# Designing a minibinder against a Geomicrobium DUF2529 protein

The target is a DUF2529 domain-containing protein from Geomicrobium.

Target sequence: MMKMYTTQLQRVFTLIQNQEEQIEESSRMLAAALVGEGTIYLCASARFQSLAQALTENPDTLDKTVYLPLDDALKVVTPADRLVYITEESDNENDNQRLQQILSAETPVVFLGSAAPDLQQVEGMEEPFYVETSSKGLVPNLDGSRSGYPGEIAIVYAYQMLMFHIKELLD

Starting minibinder: MKIIKDLTEEEREQYEMLEEFVKRFIESLKNRPELSKEEREEILDNHLEFLEELAEQFESQGDKKLYDIVIELMEELKKESK

Here is the predicted structure of the unmutated complex.
């Protein structure tokens, strides 16, 4: 079981790595906050709030990166700032109003997680910066359900890819 | 299974684990006569999807022997679950 789960987790990492264009574009967008003396705000849906706070303490997290609850971040953002919104599919269906608020704020955002933003409801918005992670269980159970949800592991991995890429861009 | 030869010790351990996984699943379906045809197909599809994902990752890593093993086990699973 452990080897099969590990192989599937490596597949999740491979699928994240293969998003080269989205990682590069998202990293460039986030790096602009540091050049422009802005702040990167890490925000998250309910499930991932504790994870987002923990990511601000990661030694590879860039200067001027802070956690705020989304409502607080939206009150203080400026055009020099950038947002990272960490979310999953199940939370996003309950957060459609929050997605509209984020997209309407005119502050550039990277979506990170298992939920694609619904851009058909947002007028004039260009394609989102989105780094997709997996949300399904990695190992089948005999009853047809799945186990081994990779969620938090996949988000940390994708976040690390962004941090490494931003550092390469700035130096 | 006789088509894969010259496995390393690690490859043989993975083959034996995968073979046991498939055998346990086939046994589990046989021991649950209360399942409808639709329920059986859904559970089977879930396990085949998992094996397909494993095969894809083994292929991406260059693990041809393990890829071939998984493909053969998928065919066995389809045949034994009719």
């Amino acid at each position: 079981m452990m080897k099969m789960y590990t192989t599937q987790l490596q597949r999740v990492f491979t699928l994240i790595q293969n998003q080269e264009e989205q990682i590069e574009e998202s990293s460039r967008m986030l790096a602009a906050a540091l050049v422009g003396e802005g702040t990167i705000y890490l925000c998250a849906s309910a499930r991932f709030q504790s994870l987002a706070q923990a990511l601000t303490e990661n030694p590879d997290t860039l200067d001027k990166t802070v956690y705020l609850p989304l409502d607080d971040a939206l009150k203080v953002v400026t055009p020099a700032d950038r947002l990272v919104y960490i979310t999953e599919e199940s939370d996003n269906e309950n957060d459609n109003q929050r997605l509209q608020q984020i997209l309407s704020a005119e502050t550039p955002v990277v979506f990170l997680g298992s939920a694609a933003p619904d851009l058909q409801q947002v007028e004039g918005m260009e394609e989102p910066f989105y780094v997709e992670t997996s949300s399904k269980g990695l190992v089948p159970n005999l009853d047809g359900s799945r186990s081994g949800y990779p969620g938090e592991i996949a988000i940390v991995y994708a976040y690390q890819m962004l941090m490494f890429h931003i550092k390469e861009l700035l130096d | 299974m006789k088509i894969i030869k010259d496995l390393t010790e690690e490859e043989r351990e993975q083959y034996e684990m995968l073979e046991e996984f498939v055998k346990r699943f086939i046994e589990s379906l046989k021991n649950r006569p209360e399942l409808s045809k639709e329920e059986r197909e859904e559970i089977l599809d879930n396990h085949l999807e998992f094996l397909e994902e494993l095969a894809e990752q083994f292929e991406s890593q260059g693990d041809k022997k393990l890829y071939d093993i998984v493909i053969e086990l998928m065919e066995e699973l389809k045949k034994e679950s009719k």

All structures here are predictions, and every change in binding was computed from them rather than measured.

## Helix 1 of the binder

The first variant changed methionine 17 to glutamine and lysine 82 to glutamine. Predicted affinity rose, making it the current lead. Met17, in helix 1, had rested against the target's Lys3 and Met4. Gln17 stayed against Lys3 and hydrogen-bonded to the target backbone at Met1 and Lys3, something an amide does well. Position 82 had no lasting target contact, so Gln17 was the likelier contributor.

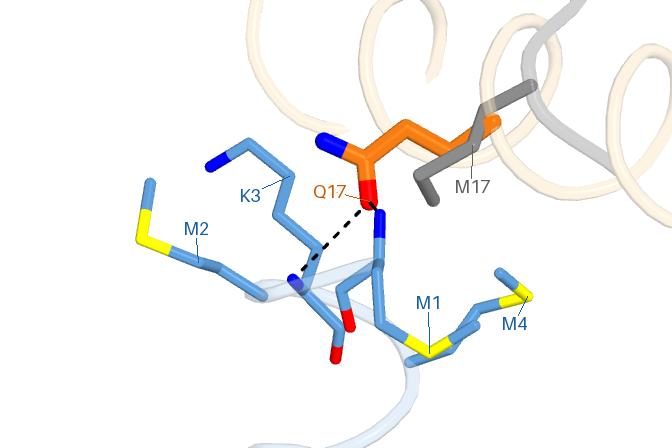
Methionine 17 to glutamine beside the target's Met1 to Met4, with the old side chain gray, the new one orange and target residues blue. Only one of the repeated predictions is pictured each time, with dashes for its possible hydrogen bonds; the text counts only contacts that most of the models share.

Mutating leucine 18 to phenylalanine and phenylalanine 25 to tyrosine was predicted to be harmful. Phe18 still met the target's Met4, but Tyr25 only grazed the target's Leu142, where Phe25 had packed. Either the bulkier ring at 18 or a hydroxyl beside that greasy leucine could have been responsible.

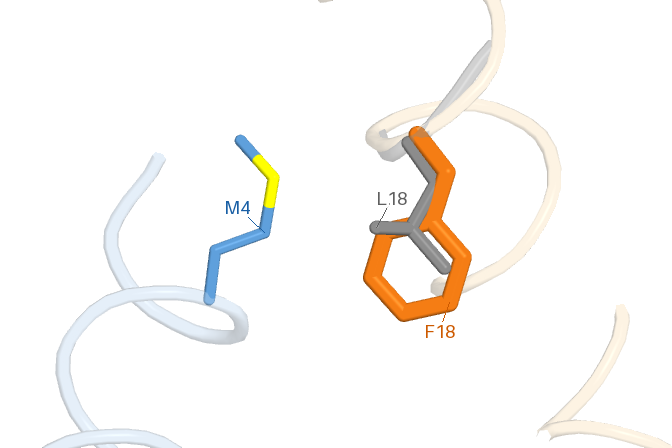
Leucine 18 to phenylalanine, with the target's Met4.

## Facing the target's N-terminal helix

In helix 2, glutamate 53 to tyrosine and glutamine 57 to glutamate left predicted affinity about level, and the lead stood. Tyr53 lay against the target's Arg11 but gave up a hydrogen bond to Gln8 and salt bridges to Lys136 and Arg146. Glu57 kept the glutamine's contacts with the target's Thr7, Gln10, Arg11 and Thr14. Those salt bridges appeared dispensable.

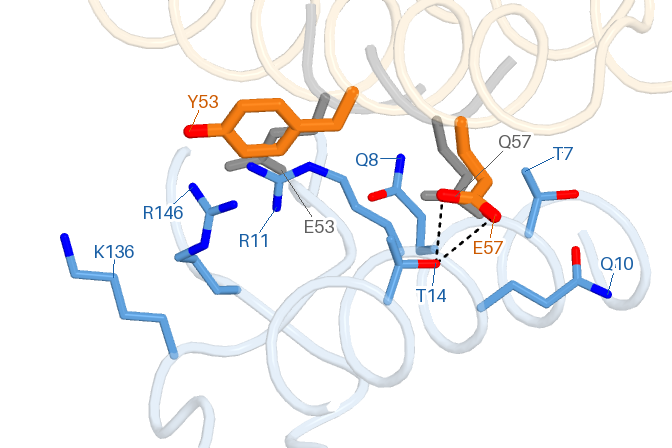
Glutamate 53 to tyrosine and glutamine 57 to glutamate, with target residues including Gln8, Arg11 and Thr14.

Glutamate 10 to methionine, glutamate 13 to asparagine and phenylalanine 25 to leucine were together predicted to be harmless, though not adopted. Both helix 1 glutamates lost their salt bridges to the target's Lys3, while Leu25 still covered the target's Leu142. Exposed charge pairs often add little, because water competes for them.

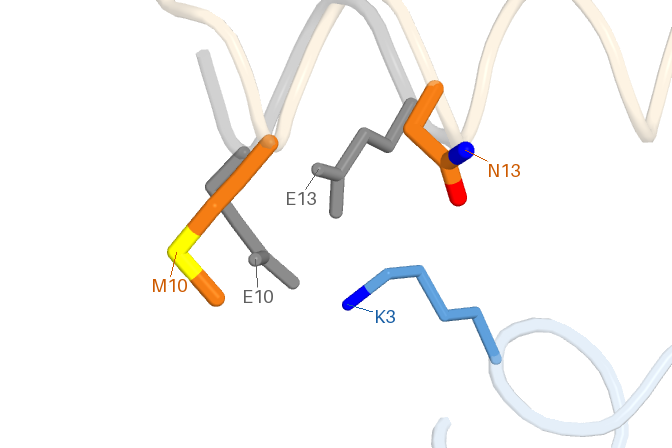
Glutamate 10 to methionine and glutamate 13 to asparagine, near the target's Lys3.

## The middle of helix 2

With histidine 47 to phenylalanine and phenylalanine 50 to isoleucine, predicted affinity fell sharply. Phe47 kept the histidine's contact with the target's Pro140. Phe50, however, had spanned two target regions, touching Met4 and Gln8 in a helix and Leu138 to Pro140 in a strand. Ile50 no longer reached Met4 or Leu138, suggesting that a shorter, branched side chain filled this space poorly.

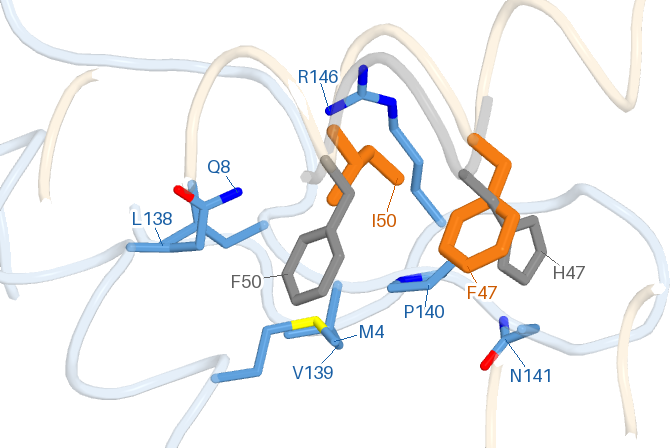
Histidine 47 to phenylalanine and phenylalanine 50 to isoleucine, with target residues including Met4, Gln8 and Leu138 to Pro140.

The variant carrying leucine 54 to phenylalanine and glutamine 57 to proline was expected to be a much weaker binder. Leu54 had fitted against the target's Met4, Thr7 and Gln8, whereas Phe54 met only Thr7. Pro57 retained just the target's Arg11. Proline also lacks the backbone NH that a helix needs, so distortion may have compounded the lost packing.

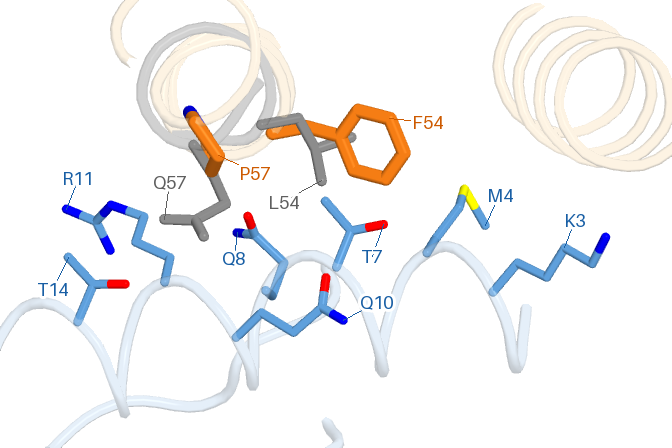
Leucine 54 to phenylalanine and glutamine 57 to proline, with target residues including Met4, Thr7, Gln8 and Arg11.

Next came asparagine 46 to glutamine, histidine 47 to phenylalanine and phenylalanine 50 to histidine. Predicted affinity dropped steeply. The binder could not be placed reliably, so its new contacts were unknown. Asn46 had hydrogen-bonded to the target's Gly144 to Arg146. A smaller, polar ring replacing Phe50 was a plausible culprit, but Phe47 had now appeared in both variants that altered position 50.

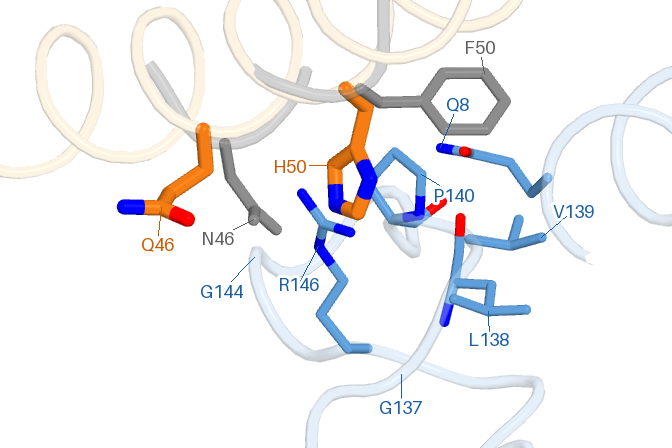
Asparagine 46 to glutamine and phenylalanine 50 to histidine, overlaid on the earlier design's pose near the target's Gln8, Pro140 and Arg146.

Histidine 47 to isoleucine with glutamate 53 to proline was predicted to be very harmful. Ile47 scarcely reached the target's Pro140, and Pro53 kept only Arg11 among its target partners. Since Tyr53 had shed the same polar bonds without a net penalty, a disrupted helix or the loss of His47 seemed the better explanation.

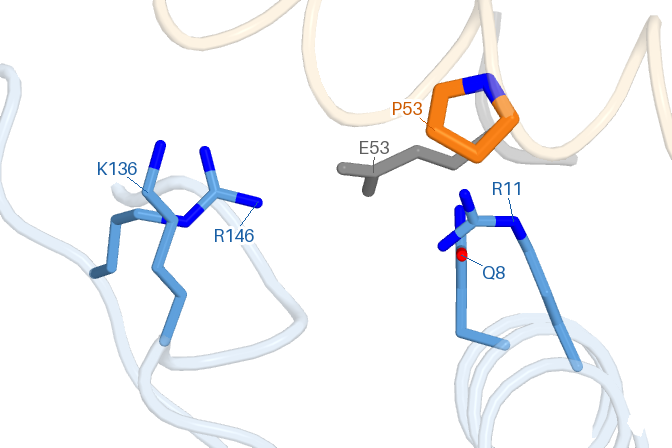
Glutamate 53 to proline, with the target's Gln8, Arg11, Lys136 and Arg146.

## The two ends of helix 2

Predicted affinity held steady after isoleucine 43 to leucine and asparagine 46 to valine, so the lead was unchanged. Leu43 kept the target's Asp143 but lost Gly144. Val46 traded the asparagine's hydrogen bonds to the target's Gly144, Ser145 and Arg146 for packing against Pro140. The new nonpolar contact may have compensated, or those bonds may have been worth little.

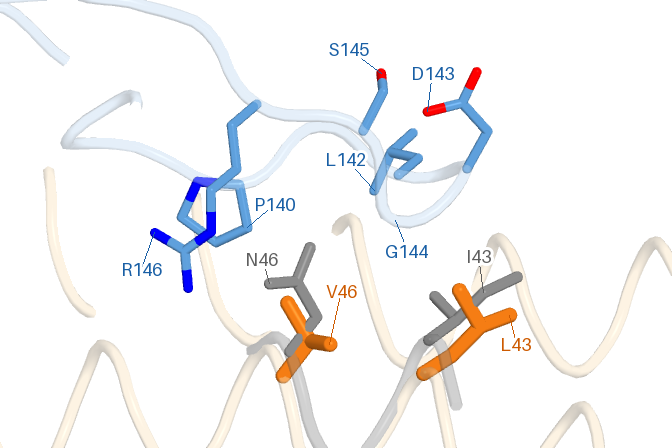
Isoleucine 43 to leucine and asparagine 46 to valine, along the target's Pro140 and Leu142 to Arg146.

At the other end, phenylalanine 58 to tryptophan and glutamine 61 to glutamate lowered predicted affinity. Both old and new rings sat on the target's Thr7, and position 61 only brushed the target's Gln10 either way. The contacts offered no explanation.

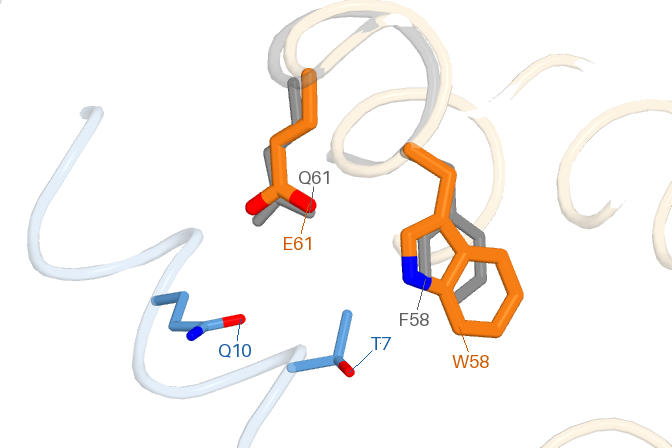
Phenylalanine 58 to tryptophan and glutamine 61 to glutamate, with the target's Thr7 and Gln10.

## Around the target's Met4 and Arg11

Glutamine 14 to histidine, glutamate 53 to asparagine and lysine 78 to glutamate were predicted to be helpful, and this variant became the current lead. His14, in helix 1, stayed against the target's Lys3, while position 78 in helix 3 had no steady contact. The shorter, neutral Asn53 hydrogen-bonded to the target's Arg11 in place of the bonds to Gln8, Lys136 and Arg146. The binder's Gln17 also gained packing with the target's Met4, and His47 with Leu142. Improved packing may have mattered, but no single mutation could be credited.

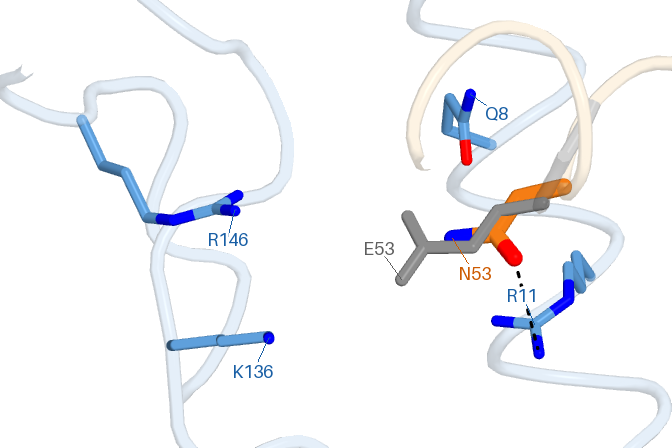
Glutamate 53 to asparagine, with the target's Gln8, Arg11, Lys136 and Arg146.

Leucine 18 to methionine and serine 60 to tyrosine gave what was expected to be a stronger binder, which took over as the lead. Flexible Met18 kept the contact with the target's Met4, which the binder's His14 now also touched. Ser60 had made no lasting contact, but Tyr60 reached from helix 2 to the target's Thr14. A snugger fit, a wider interface or both could account for the gain.

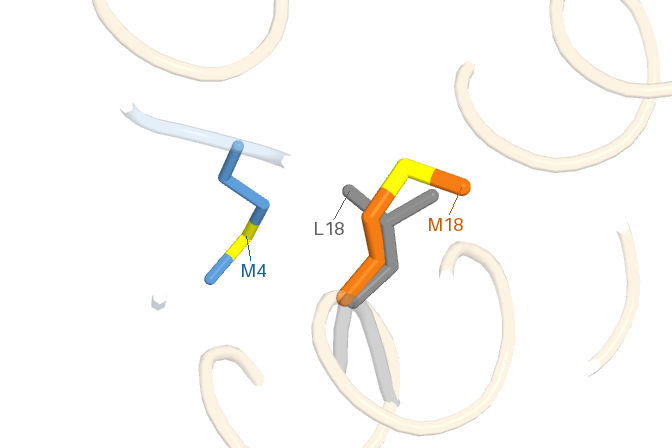
Leucine 18 to methionine, against the target's Met4.

When methionine 18 to phenylalanine was paired with phenylalanine 58 to aspartate, predicted affinity plunged. No dependable binding pose emerged. Phe18 had already featured in a variant predicted to be weaker, and may have crowded the target's Met4. Asp58 replaced the ring covering the target's Thr7 with a small charged group that would be costly to bury.

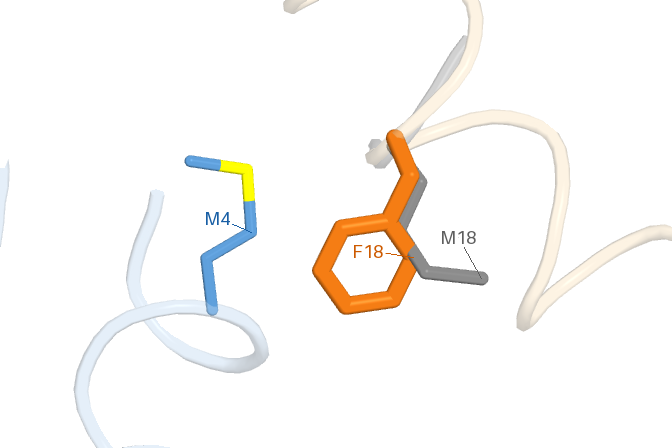
Methionine 18 to phenylalanine, with the target's Met4.

Asparagine 53 to tyrosine plus phenylalanine 58 to tryptophan was predicted to be harmless, without displacing the lead. Tyr53 lost the hydrogen bond to the target's Arg11 but still packed there, and Trp58 covered the target's Thr7. This hinted that Glu61 had caused the earlier decline alongside Trp58, although the lead had since changed.

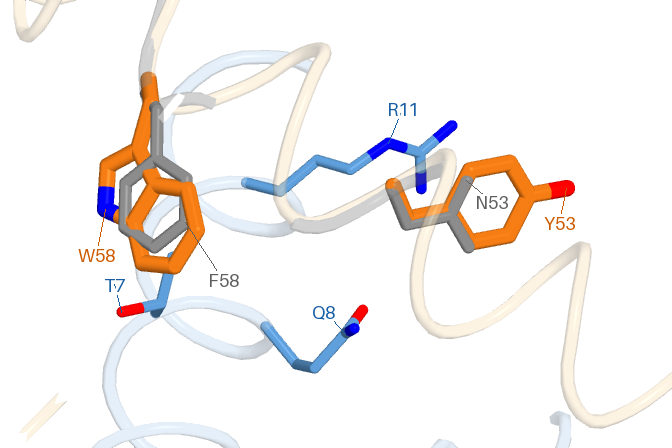
Asparagine 53 to tyrosine and phenylalanine 58 to tryptophan, with the target's Thr7, Gln8 and Arg11.

## Along the length of the interface

Predicted affinity fell with isoleucine 43 to glutamine and glutamine 57 to serine. Ile43 had only skimmed the target in this lead, and Gln43 packed against its Gly144. Ser57 hydrogen-bonded to the backbone of the target's Thr7 but lost the glutamine's packing on Thr7, Gln10 and Arg11, and its bond to Thr14. Since glutamate had been tolerated at 57, length probably mattered more than charge.

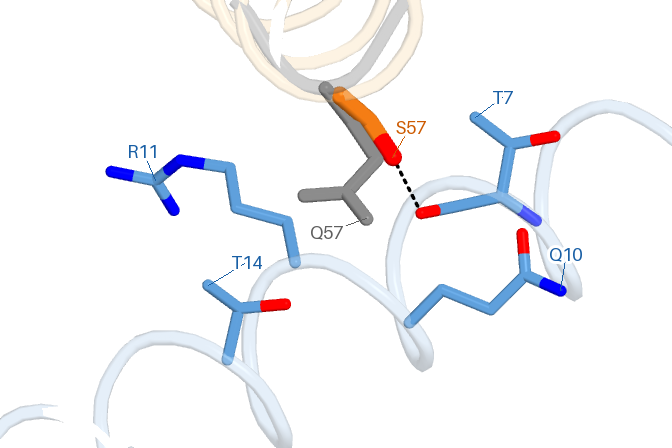
Glutamine 57 to serine, with the target's Thr7, Gln10, Arg11 and Thr14.

Asparagine 46 to aspartate and phenylalanine 58 to tyrosine made little predicted difference and were not kept. Asn46 was by now only loosely engaged, and Asp46 formed a salt bridge with the target's Arg146. Tyr58 stayed on the target's Thr7. The extra charge pair brought no evident benefit.

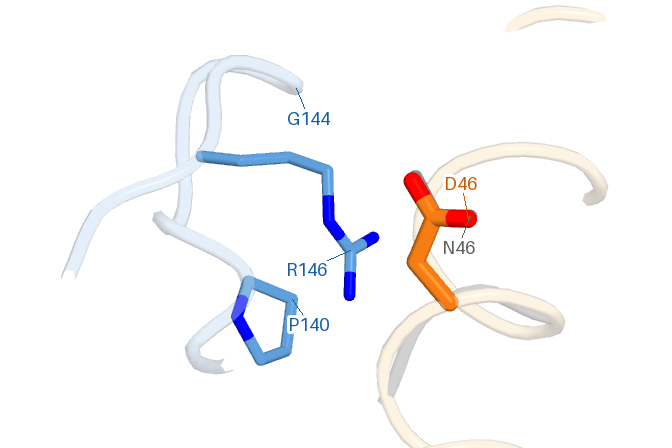
Asparagine 46 to aspartate, near the target's Pro140, Gly144 and Arg146.

Phenylalanine 21 to tyrosine with asparagine 53 to glutamate was expected to yield a weaker binder. Glu53 hydrogen-bonded to the target's Gln8 and formed salt bridges with Arg11, Lys136 and Arg146. Tyr21, in helix 1, still touched the target's Met4 and Pro140, but the binder's His14 and Gln17 lost contact with Met4. The hydroxyl may have unsettled this nonpolar patch, or glutamate may have suited position 53 less well.

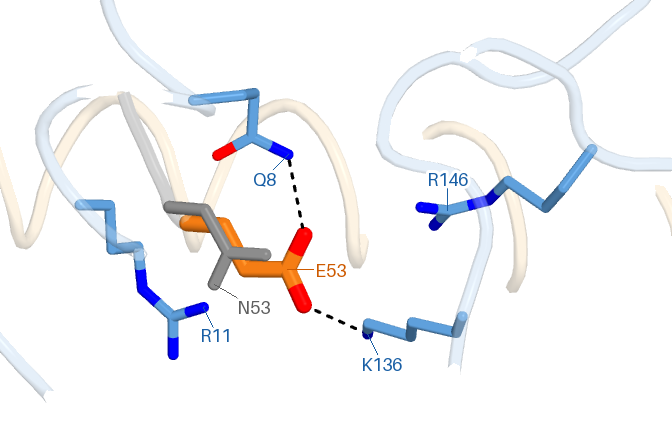
Asparagine 53 to glutamate, with the target's Gln8, Arg11, Lys136 and Arg146.

Asparagine 53 to tyrosine and glutamine 61 to threonine left predicted affinity essentially unchanged, and the lead stayed. Tyr53 again lay along the target's Arg11 without the hydrogen bond, and Thr61 lost a faint contact with the target's Gln10. Neither interaction appeared essential.

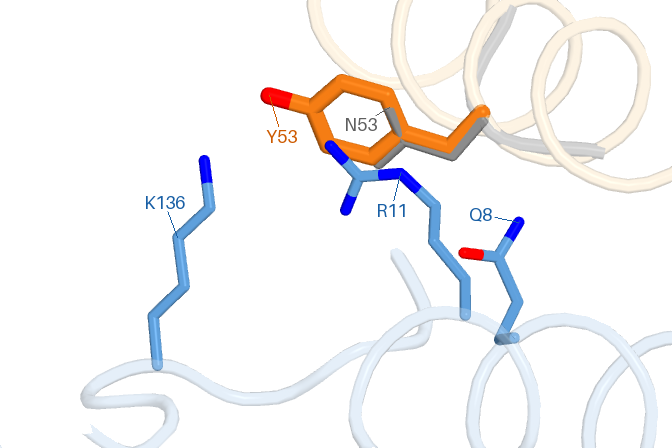
Asparagine 53 to tyrosine, with the target's Gln8, Arg11 and Lys136.

## What this target wants from a binder

The best design carried His14, Gln17, Met18, Asn53, Tyr60, Glu78 and Gln82. It was expected to be a far stronger binder than the starting design, and its interface was predicted with confidence.

Final sequence: MKIIKDLTEEEREHYEQMEEFVKRFIESLKNRPELSKEEREEILDNHLEFLENLAEQFEYQGDKKLYDIVIELMEELEKESQ

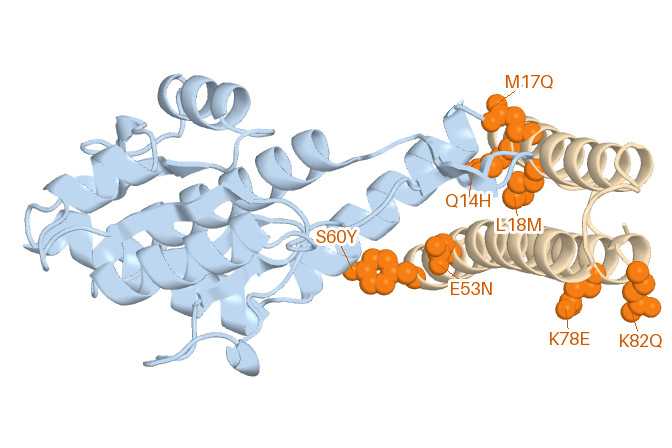
The final complex, with the target pale blue, the binder pale orange and side chains that differ from the start as orange spheres.

The predictions favored a closely fitted nonpolar core around the target's Met4, Thr7 and Pro140, supplied by the binder's Met18, Phe21, Phe50 and Leu54, with His47 alongside. Position 58 suited an aromatic ring over the target's Thr7, and position 25 accepted phenylalanine or leucine against its Leu142.

Around that core, they favored designs with Gln17 bonding to the target's N-terminal backbone, His14 against its Lys3, glutamine or glutamate at 57, and Tyr60 reaching its Thr14. Binder positions 10, 13, 46 and 53 were more forgiving, and salt bridges there showed no clear benefit.

Mutations always came in groups, so individual blame remained uncertain. Still, the predictions argued against prolines in helix 2, replacing His47 or Phe50, phenylalanine at 18 or 54, tyrosine at 21 or 25, a short side chain at 57, aspartate at 58 and possibly glutamate at 61.